The target is an acylphosphatase from Methanoregulaceae, a small enzyme that hydrolyses acyl phosphates. The site is a helical surface with adjoining loops, where a hydrophobic patch lies beside several acidic side chains.

Target sequence: MKKVLVRVRGRVQGVGFRYFVRDAAMIHGVTGWVKNNPDGSVSVAASGEEGILRDFLQDLWAKDDPIIRVNAMHTEWHDADNPGEGFEIRR

The binder is a nanobody (VHH) of 125 residues, with three binding loops, CDR1 to CDR3, on a supporting framework.

Starting sequence: EVQLVESGGGLVQPGGSLRLSCAASGFTFSDYKMSWVRQAPGKGLEWIGYIKSDGSADYNPSLKSLVTISRDNSKNTLYLQMNSLRAEDTATYYCAKLPGPYSSGSSSGPERIYWGQGTTVTVSS

In silico complex, binder last:
């Protein structure tokens, strides 16, 4: 069981990215949260098995989306004891 | 237009087996990860697992021993094999397509998760 903290930069606020992340988390069975940061970046916290988290992170690039553009992604990995419940959009 | 149609549900006795199908159209099926989810009456959605374009799959640990996900890219069809079924496996089963990085050159309209209408499995003695 792992947890990942991610900072996503690019055209990622005001373009539906947080909803895209929530949906991707649901289909991968990942729990955590996503929020906009004041500097225009988006933070994501996600918990799950390492292989599942890697597949989830690959999809966060949103490379074929006509509006969302991810330019950079910074990831920190941690051990986790328990997953939370659900995946939420935070303010 | 993306379309996902589940089939193969029905009534099955406890201990029985069932294979569900999801017919996909309107997108390049072989490029996308696909997922199965279910919803038991009066409960929330429960993730079953997903399968990558290369056929490798990952599962909800609580269901891993009971289910197998497979795909046939030549028939644009996703499958869910279920064994040793129990009353608590009674649910509506949905397949889902993630909007994803593998949709090369497709930029018409916003992408989203697409869901089928579901197929109902009832496990009853």
């Amino acid at each position: 069981m792992k947890k990942v903290l991610v900072r996503v930069r690019g055209r990622v606020q005001g373009v539906g990215f947080r909803y895209f992340v929530r949906d991707a988390a649901m289909i991968h069975g990942v729990t955590g949260w996503v929020k906009n940061n004041p500097d225009g970046s988006v933070s994501v916290a996600a918990s799950g098995e390492e292989g599942i988290l890697r597949d989830f992170l690959q999809d966060l690039w949103a490379k074929d989306d006509p509006i969302i553009r991810v330019n950079a992604m910074h990831t920190e990995w941690h051990d986790a004891d328990n997953p939370g419940e659900g995946f939420e959009i935070r303010r | 237009e993306v379309q996902l149609v589940e089939s193969g549900g029905g009534l099955v006795q406890p201990g029985g087996s069932l294979r569900l199908s999801c017919a996909a159209s309107g997108f390049t099926f072989s490029d996308y990860k696909m997922s199965w989810v279910r919803q038991a009456p009066g409960k929330g959605l429960e993730w079953i697992g997903y399968i990558k374009s290369d056929g490798s799959a990952d599962y909800n640990p609580s269901l891993k021993s009971l289910v197998t996900i497979s795909r046939d890219n030549s028939k644009n069809t996703l499958y869910l094999q279920m064994n040793s079924l129990r009353a608590e496996d009674t649910a509506t089963y949905y397949c889902a397509k993630l909007p994803g990085p593998y949709s090369s050159g497709s930029s018409s309209g916003p992408e989203r998760i697409y869901w089928g209408q579901g197929t109902t499995v009832t496990v009853s003695s």

Residues are numbered sequentially along each chain, without an antibody numbering scheme. All structures and outcomes here are computed predictions, untested by experiment.

At the start, the binder's Leu45, Ala96, Leu98, Pro99, Ile113 and Trp115 cover the patch around target Phe20, Met26 and Ile27. Binder Lys33, Tyr50 and Lys52 face the acidic stretch at target Asp55 and Asp59. Each round makes replacements in the best binder so far, called the parent sequence, and is judged against it.

## Round 1: Tyr50Arg

What does Tyr50Arg do in CDR2? Predicted affinity stays about the same, and the parent sequence is kept. Tyrosine rests against target His28, Ile52 and Asp55 and hydrogen-bonds to Asp55, whereas arginine meets only Asp55, forming a salt bridge. The pose shifts: binder Lys33 leaves target His28 and Asp59 for Asp55, binder Lys52 loses its salt bridge, and CDR3 gains some packing. Gains and losses may roughly cancel.

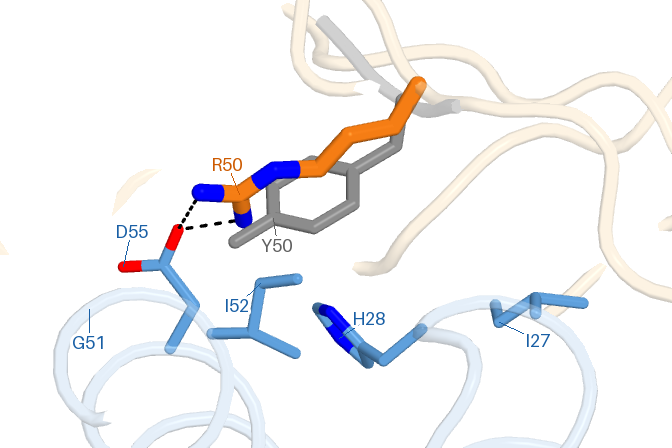
Tyr50Arg, with the old side chain gray and the new one orange, beside target His28, Ile52 and Asp55 in blue. Only one of the repeated predictions is pictured each time, with dashes for its possible hydrogen bonds; the text goes by what most predictions agree on, which may be fewer bonds.

## Round 2: Lys33Gln

How does the binder fare with Lys33Gln in CDR1? It is less likely to bind, by the model, so lysine stays. Lysine forms a salt bridge with target Asp59 and hydrogen-bonds to target His28 and the Asp55 backbone. The variant has no reliable pose, but a shorter, neutral glutamine cannot supply that charge pairing, which may explain the loss.

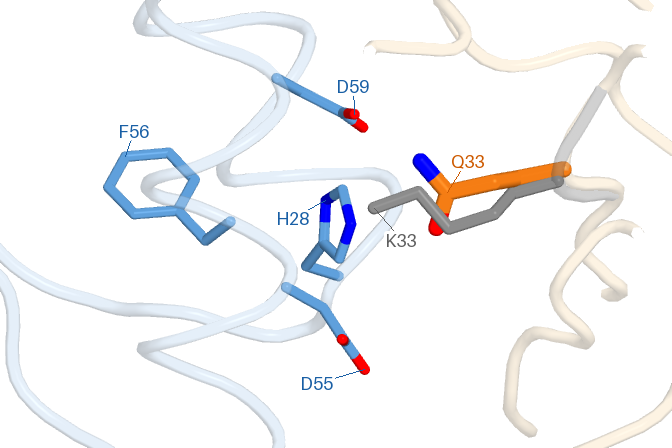
Lys33Gln laid onto the parent's pose, near target His28, Asp55 and Asp59.

## Round 3: Lys52Arg/Tyr102Asp

What happens when CDR2 and CDR3 change together, through Lys52Arg/Tyr102Asp? Predicted affinity is far higher, and this becomes the parent sequence. Arginine keeps the salt bridge to target Asp55, while position 102 goes from grazing target Asp64 to grazing Gln58. In the shifted pose, binder Trp47, Pro99 and Glu111 gain packing against target Ile27, Asp59 and Lys63, respectively, and binder Asp58 no longer sits near the like charge of target Asp55. Neither replacement can take sole credit from this round.

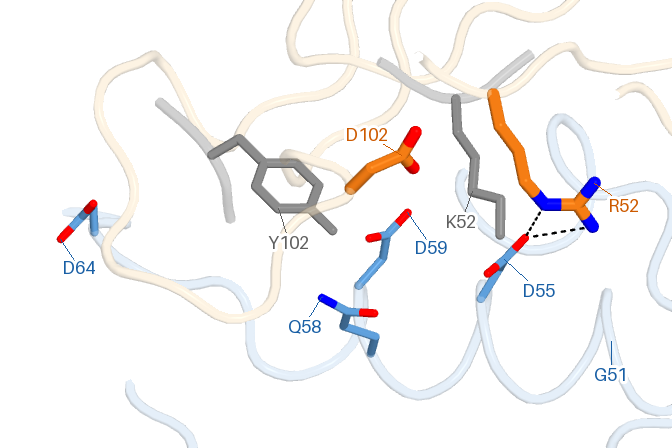
Lys52Arg/Tyr102Asp with target Asp55, Gln58, Asp59 and Asp64.

## Round 4: Asp58Gly/Ser104Phe

What comes of Asp58Gly/Ser104Phe, in the same two loops? The pair is predicted to diminish binding greatly and is dropped. In the parent sequence, Asp58 lies against target Ile52 and Ser104 brushes target Gln58. The model cannot place the variant with confidence, so lost packing, added bulk or both could be responsible.

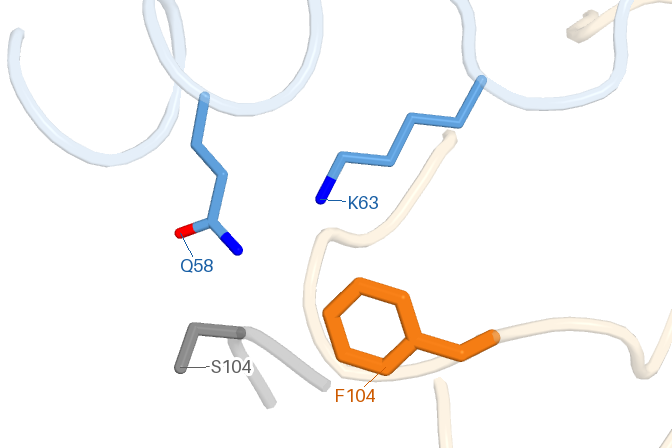
Ser104Phe laid onto the parent's pose, near target Gln58 and Lys63.

## Round 5: Ser104Gly

How does Ser104Gly affect the design? It is predicted to boost binding and is carried forward. Serine's faint contact with target Gln58 disappears, and glycine makes no lasting contact of its own. The contacts do not explain the gain; perhaps glycine lets CDR3 bend with less strain.

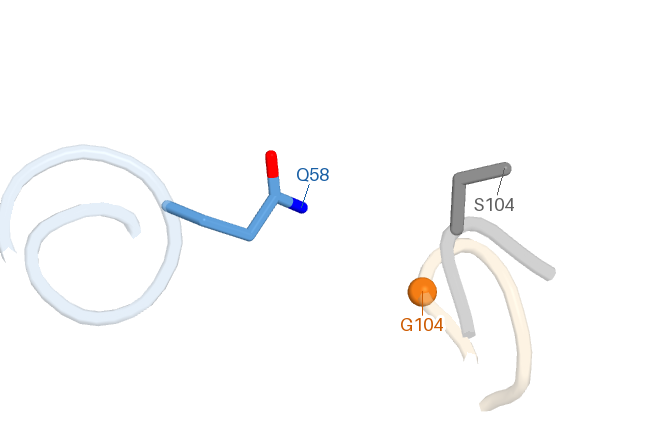
Ser104Gly beside target Gln58.

## Round 6: Tyr50Arg/Glu111Ser

What is the effect of Tyr50Arg/Glu111Ser, spanning CDR2 and CDR3? Predicted affinity is far lower, so the parent sequence stands. Arginine trades tyrosine's broad packing for a salt bridge to target Asp55, and binder Lys33 loses its bridge to target Asp59. Serine keeps glutamate's hydrogen bond to the target Lys63 backbone while removing a negative charge near target Asp64. This round cannot separate the two effects.

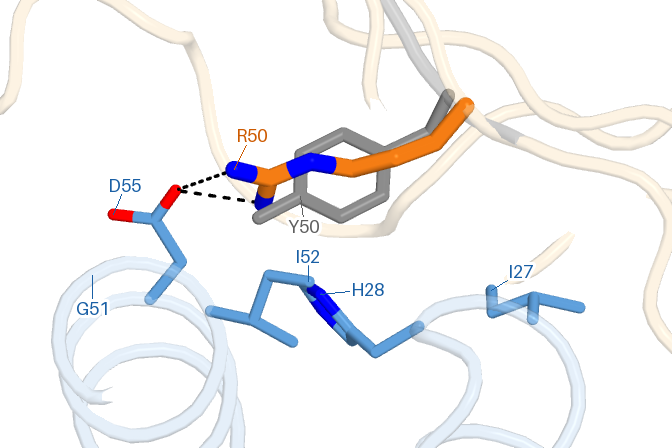
Tyr50Arg among target His28, Ile52 and Asp55.

## Round 7: Arg52Lys

What if Arg52Lys restores the original CDR2 residue? By the model, the variant is much less likely to bind, and arginine is retained. Both side chains form a salt bridge with target Asp55, so the contacts leave the gap unexplained. Arginine's longer reach and broader charged group may suit the geometry, and the result suggests that it contributes to the gain in round 3.

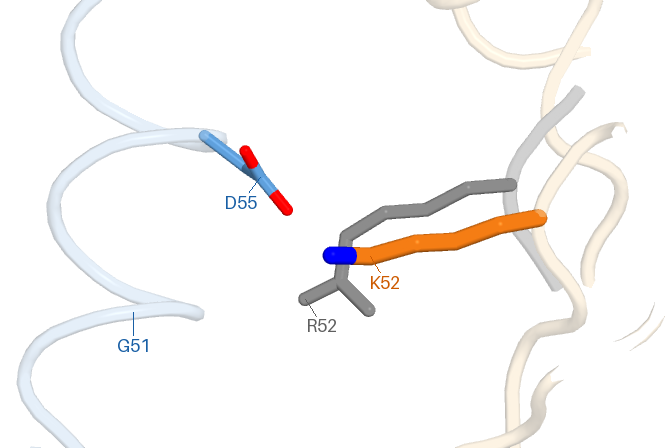
Arg52Lys beside target Gly51 and Asp55.

## Round 8: Ala96Val

How does Ala96Val play out at the base of CDR3? Predicted binding is essentially unchanged, and alanine stays. Valine presses against target Ile27, which alanine only skims, but binder Ser35 loses its packing on that residue. Added contacts from binder Lys33 to target His28 and binder Val37 to target Met26 bring no clear advantage.

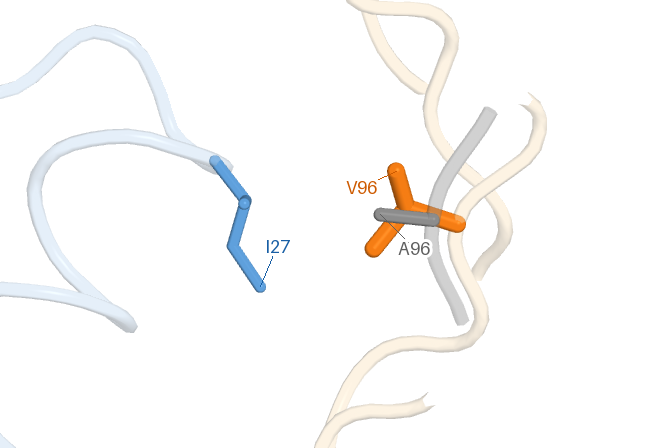
Ala96Val next to target Ile27.

## Round 9: Tyr50Arg

What does Tyr50Arg do alone in the current parent sequence? It is predicted to diminish binding sharply, so tyrosine remains. Arginine reaches target Ile52 and bridges to Asp55 but gives up target His28. Binder Lys33 also loses its bridge to target Asp59, and binder Pro99 comes off target Phe20.

This replacement could therefore account for round 6 by itself. Its neutral result in round 1 suggests that the cost depends on the surrounding sequence and pose.

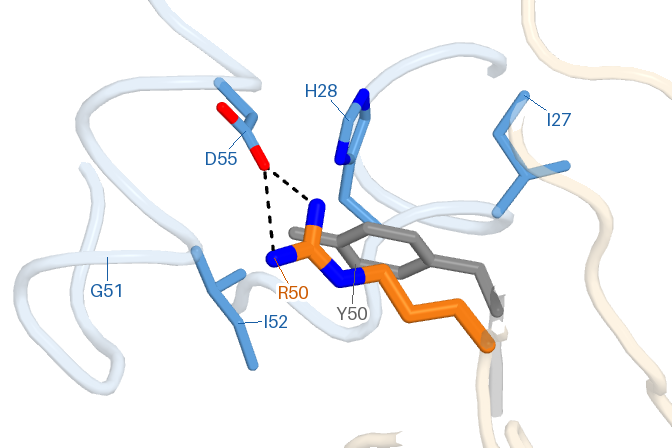
Tyr50Arg with target Ile27, His28, Ile52 and Asp55.

## Round 10: Glu111Met

Where does Glu111Met in CDR3 leave the design? Predicted affinity is lower, and the replacement is set aside. Methionine removes the like charge near target Asp64, lies against target Ala62, Lys63 and Asp65, and makes a backbone hydrogen bond to Asp65. The hydrogen bond to the target Lys63 backbone is lost. Despite the added packing, a long hydrophobic side chain may be a poor match for this polar loop.

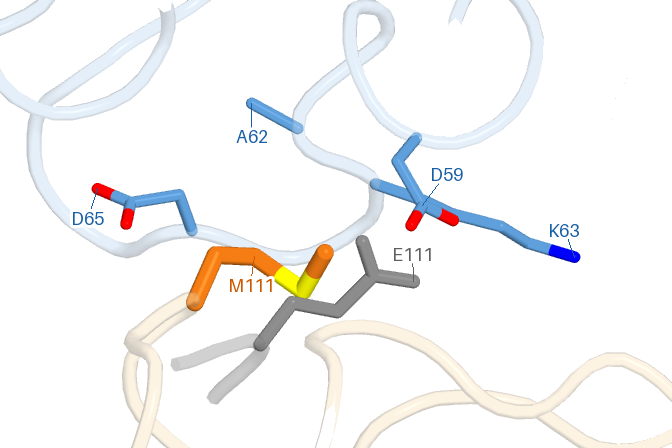
Glu111Met beside target Ala62, Lys63 and Asp65.

## Round 11: Ser35Val

What follows from Ser35Val in CDR1? The model rates binding as far less likely, and serine is kept. Serine nestles against target Ile27 and hydrogen-bonds to its backbone. Valine adds a branch and has no hydroxyl, so it plausibly disrupts a tight polar fit, though there is no dependable pose to confirm this.

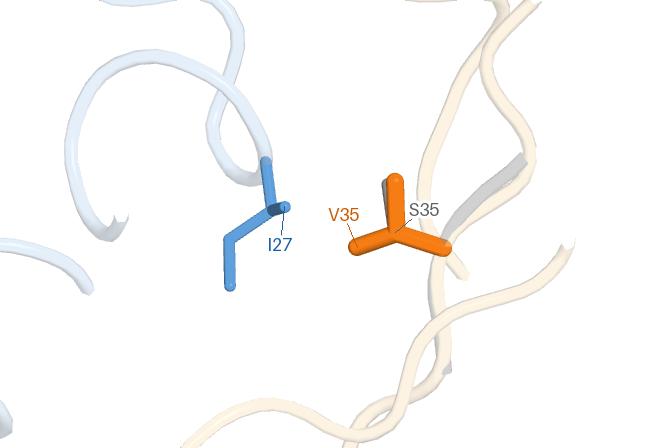
Ser35Val laid onto the parent's pose, beside target Ile27.

## Round 12: Ser106Asp

How does the design respond to Ser106Asp in CDR3? Predicted affinity is much lower, so serine stays. Neither residue holds a steady contact with the target, leaving no direct explanation. An extra negative charge might be repelled by the acidic site, or it might alter the loop's shape.

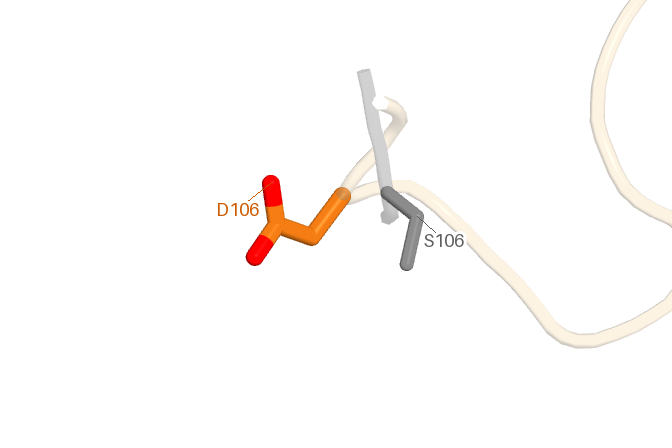
Ser106Asp, with no target residue close enough to be drawn.

## Round 13: Arg52Gln/Glu111Asp

What does the pair Arg52Gln/Glu111Asp bring? It is predicted to diminish binding severely and is discarded. Glutamine cannot make arginine's salt bridge to target Asp55. Aspartate keeps the negative charge that sits near target Asp64 in the parent, with less reach toward the target Lys63 backbone. Either could matter, and the variant's pose is too uncertain to say more.

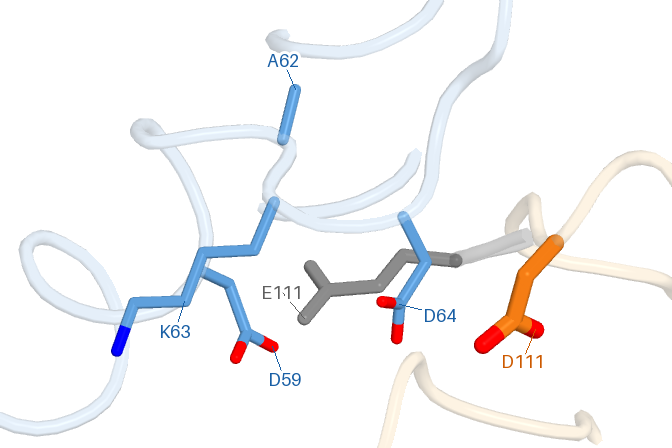
Glu111Asp near target Ala62, Lys63 and Asp64.

## Round 14: Ala96Ile

What happens with Ala96Ile? The binder is far less likely to bind, by the model, and alanine again stays. Alanine only just reaches target Ile27, and the isoleucine variant yields no trustworthy pose. Since valine is tolerated, the space here probably has a size limit that isoleucine exceeds.

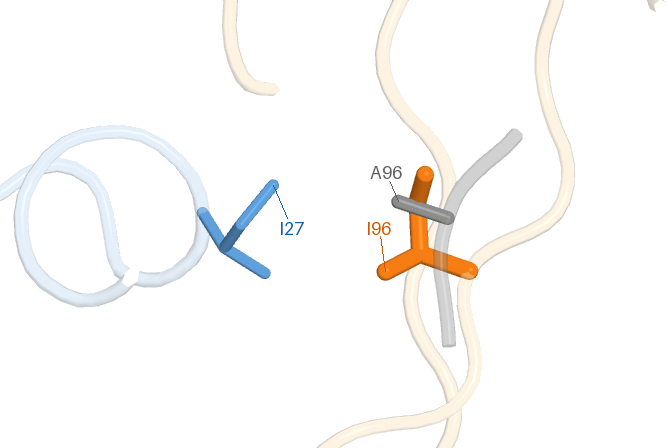
Ala96Ile next to target Ile27.

## Round 15: Asp58Val

How does Asp58Val in CDR2 compare? Predicted affinity holds about level, and the parent sequence is unchanged. Valine leans on target Ile52 as aspartate does, and binder Lys33 gains packing on target His28. The negative charge at this position appears dispensable.

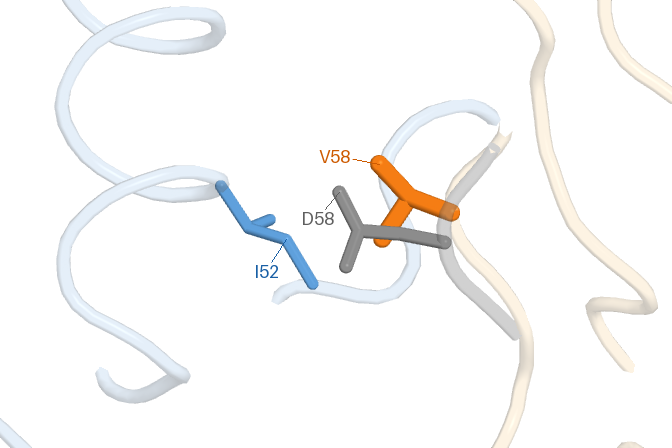
Asp58Val beside target Ile52.

## Round 16: Glu111Ser

What does Glu111Ser do by itself? Predicted affinity is higher, and serine enters the parent sequence. It keeps the hydrogen bond to the target Lys63 backbone, adds one to the Asp65 backbone, and touches target Asp64 without glutamate's like charge. A small, neutral, polar residue seems to suit this loop, a benefit apparently masked by Tyr50Arg in round 6.

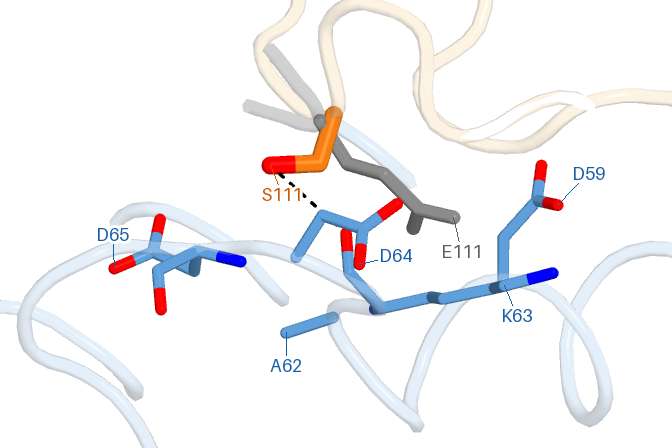
Glu111Ser with target Lys63, Asp64 and Asp65.

## Round 17: Ser107Tyr

What is the result of Ser107Tyr in CDR3? The model finds binding about as likely as before, so serine remains. Tyrosine settles against target Lys63, where serine only brushes Lys63 and Asp64. Binder Gly100 gains a backbone hydrogen bond to target Asp59, but binder Ser111 loses its bond to the target Asp65 backbone and binder Ile113 leaves target Phe20. The exchange looks roughly even.

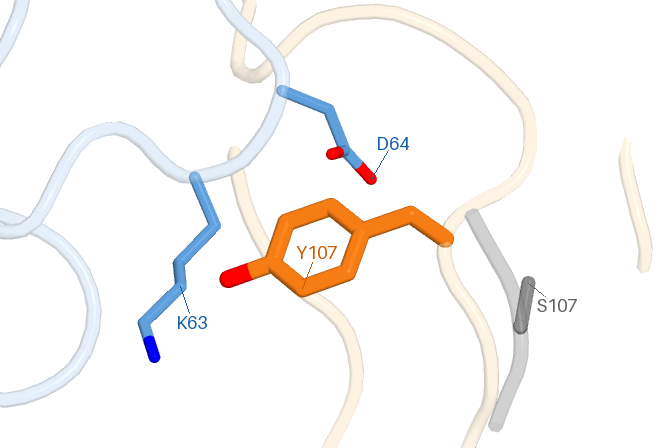
Ser107Tyr near target Lys63 and Asp64.

## Round 18: Leu98Ala

How does Leu98Ala in CDR3 turn out? It is predicted to boost binding and joins the parent sequence. Leucine sits against target Ile27 and His28, while alanine makes only glancing contact with target Ile27 and Asp59. Farther along the loop, binder Pro110 now meets target Pro66, and binder Ser111 rests on target Ala62 and Asp65, though it loses a hydrogen bond to the Asp65 backbone. Less bulk may let CDR3 settle more comfortably against the target.

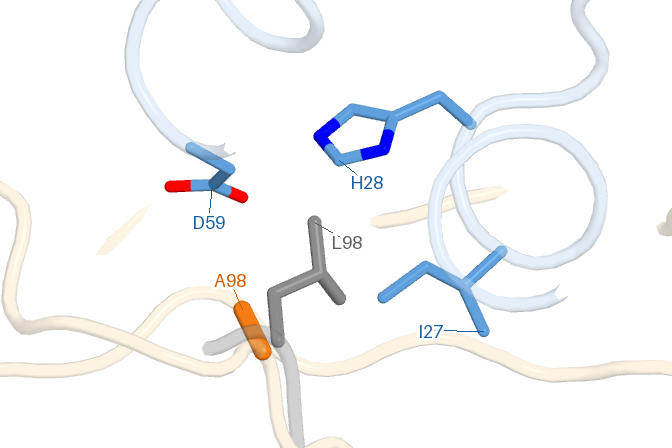
Leu98Ala among target Ile27, His28 and Asp59.

## Round 19: Ser111Arg

What does Ser111Arg change? Predicted affinity is lower, so serine is retained. Arginine forms a salt bridge with target Asp64 but gives up serine's packing on target Ala62 and Asp65 and its backbone hydrogen bond to Asp65. Binder Pro110 also parts from target Pro66. As with glutamate and methionine, a long side chain may prevent the two loops from fitting closely.

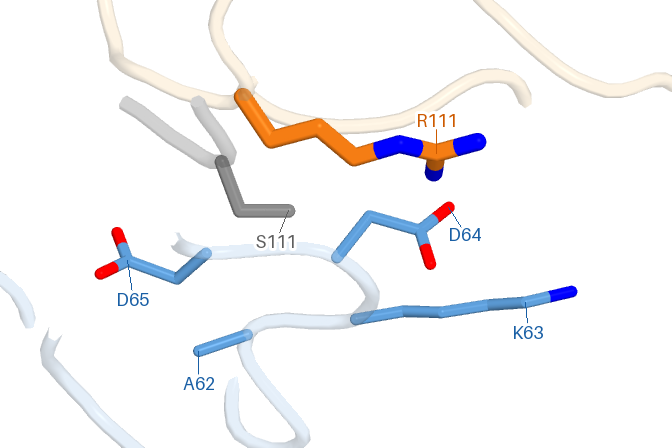
Ser111Arg beside target Ala62, Asp64 and Asp65.

## What the target wants

The best design comes from round 18 and carries Lys52Arg/Leu98Ala/Tyr102Asp/Ser104Gly/Glu111Ser. Its predicted affinity is far higher than that of the starting sequence, and its interface is modelled with confidence.

Final sequence: EVQLVESGGGLVQPGGSLRLSCAASGFTFSDYKMSWVRQAPGKGLEWIGYIRSDGSADYNPSLKSLVTISRDNSKNTLYLQMNSLRAEDTATYYCAKAPGPDSGGSSSGPSRIYWGQGTTVTVSS

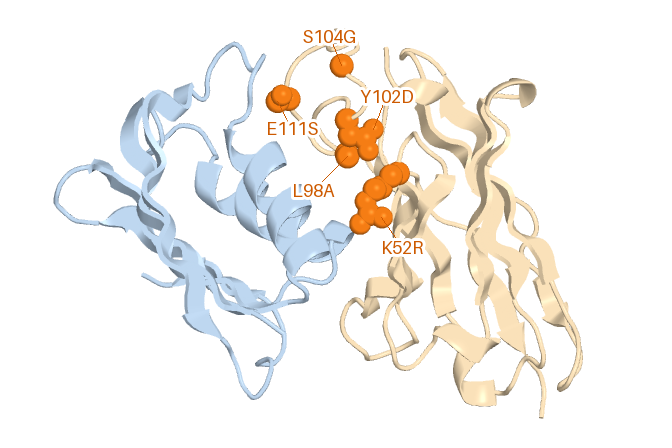
The whole final complex, with the target pale blue, the binder pale orange and the side chains that differ from the start as orange spheres.

In the favored design, binder Val37, Leu45, Trp47, Pro99, Ile113 and Trp115 provide hydrophobic cover for target Phe20, Met26 and Ile27, although no round varies them. Close to target Ile27, the predictions favor small binder residues: a hydrogen-bonding serine at 35, alanine or valine at 96, and alanine at 98.

Along the acidic helix, they favor binder Lys33 paired with target Asp59, binder Arg52 paired with target Asp55, and binder Tyr50 spanning target His28, Ile52 and Asp55. Binder position 58 accepts aspartate or valine. In CDR3, they favor glycine at 104 and a small polar serine at 111, facing the target loop from Ala62 to Pro66.

The predictions argue against isoleucine at binder position 96, valine at 35, aspartate at 106, long side chains at 111 and loss of the charge at 33. They also discourage adding a salt bridge at the expense of existing packing and hydrogen bonds, as arginine does at 50 and 111.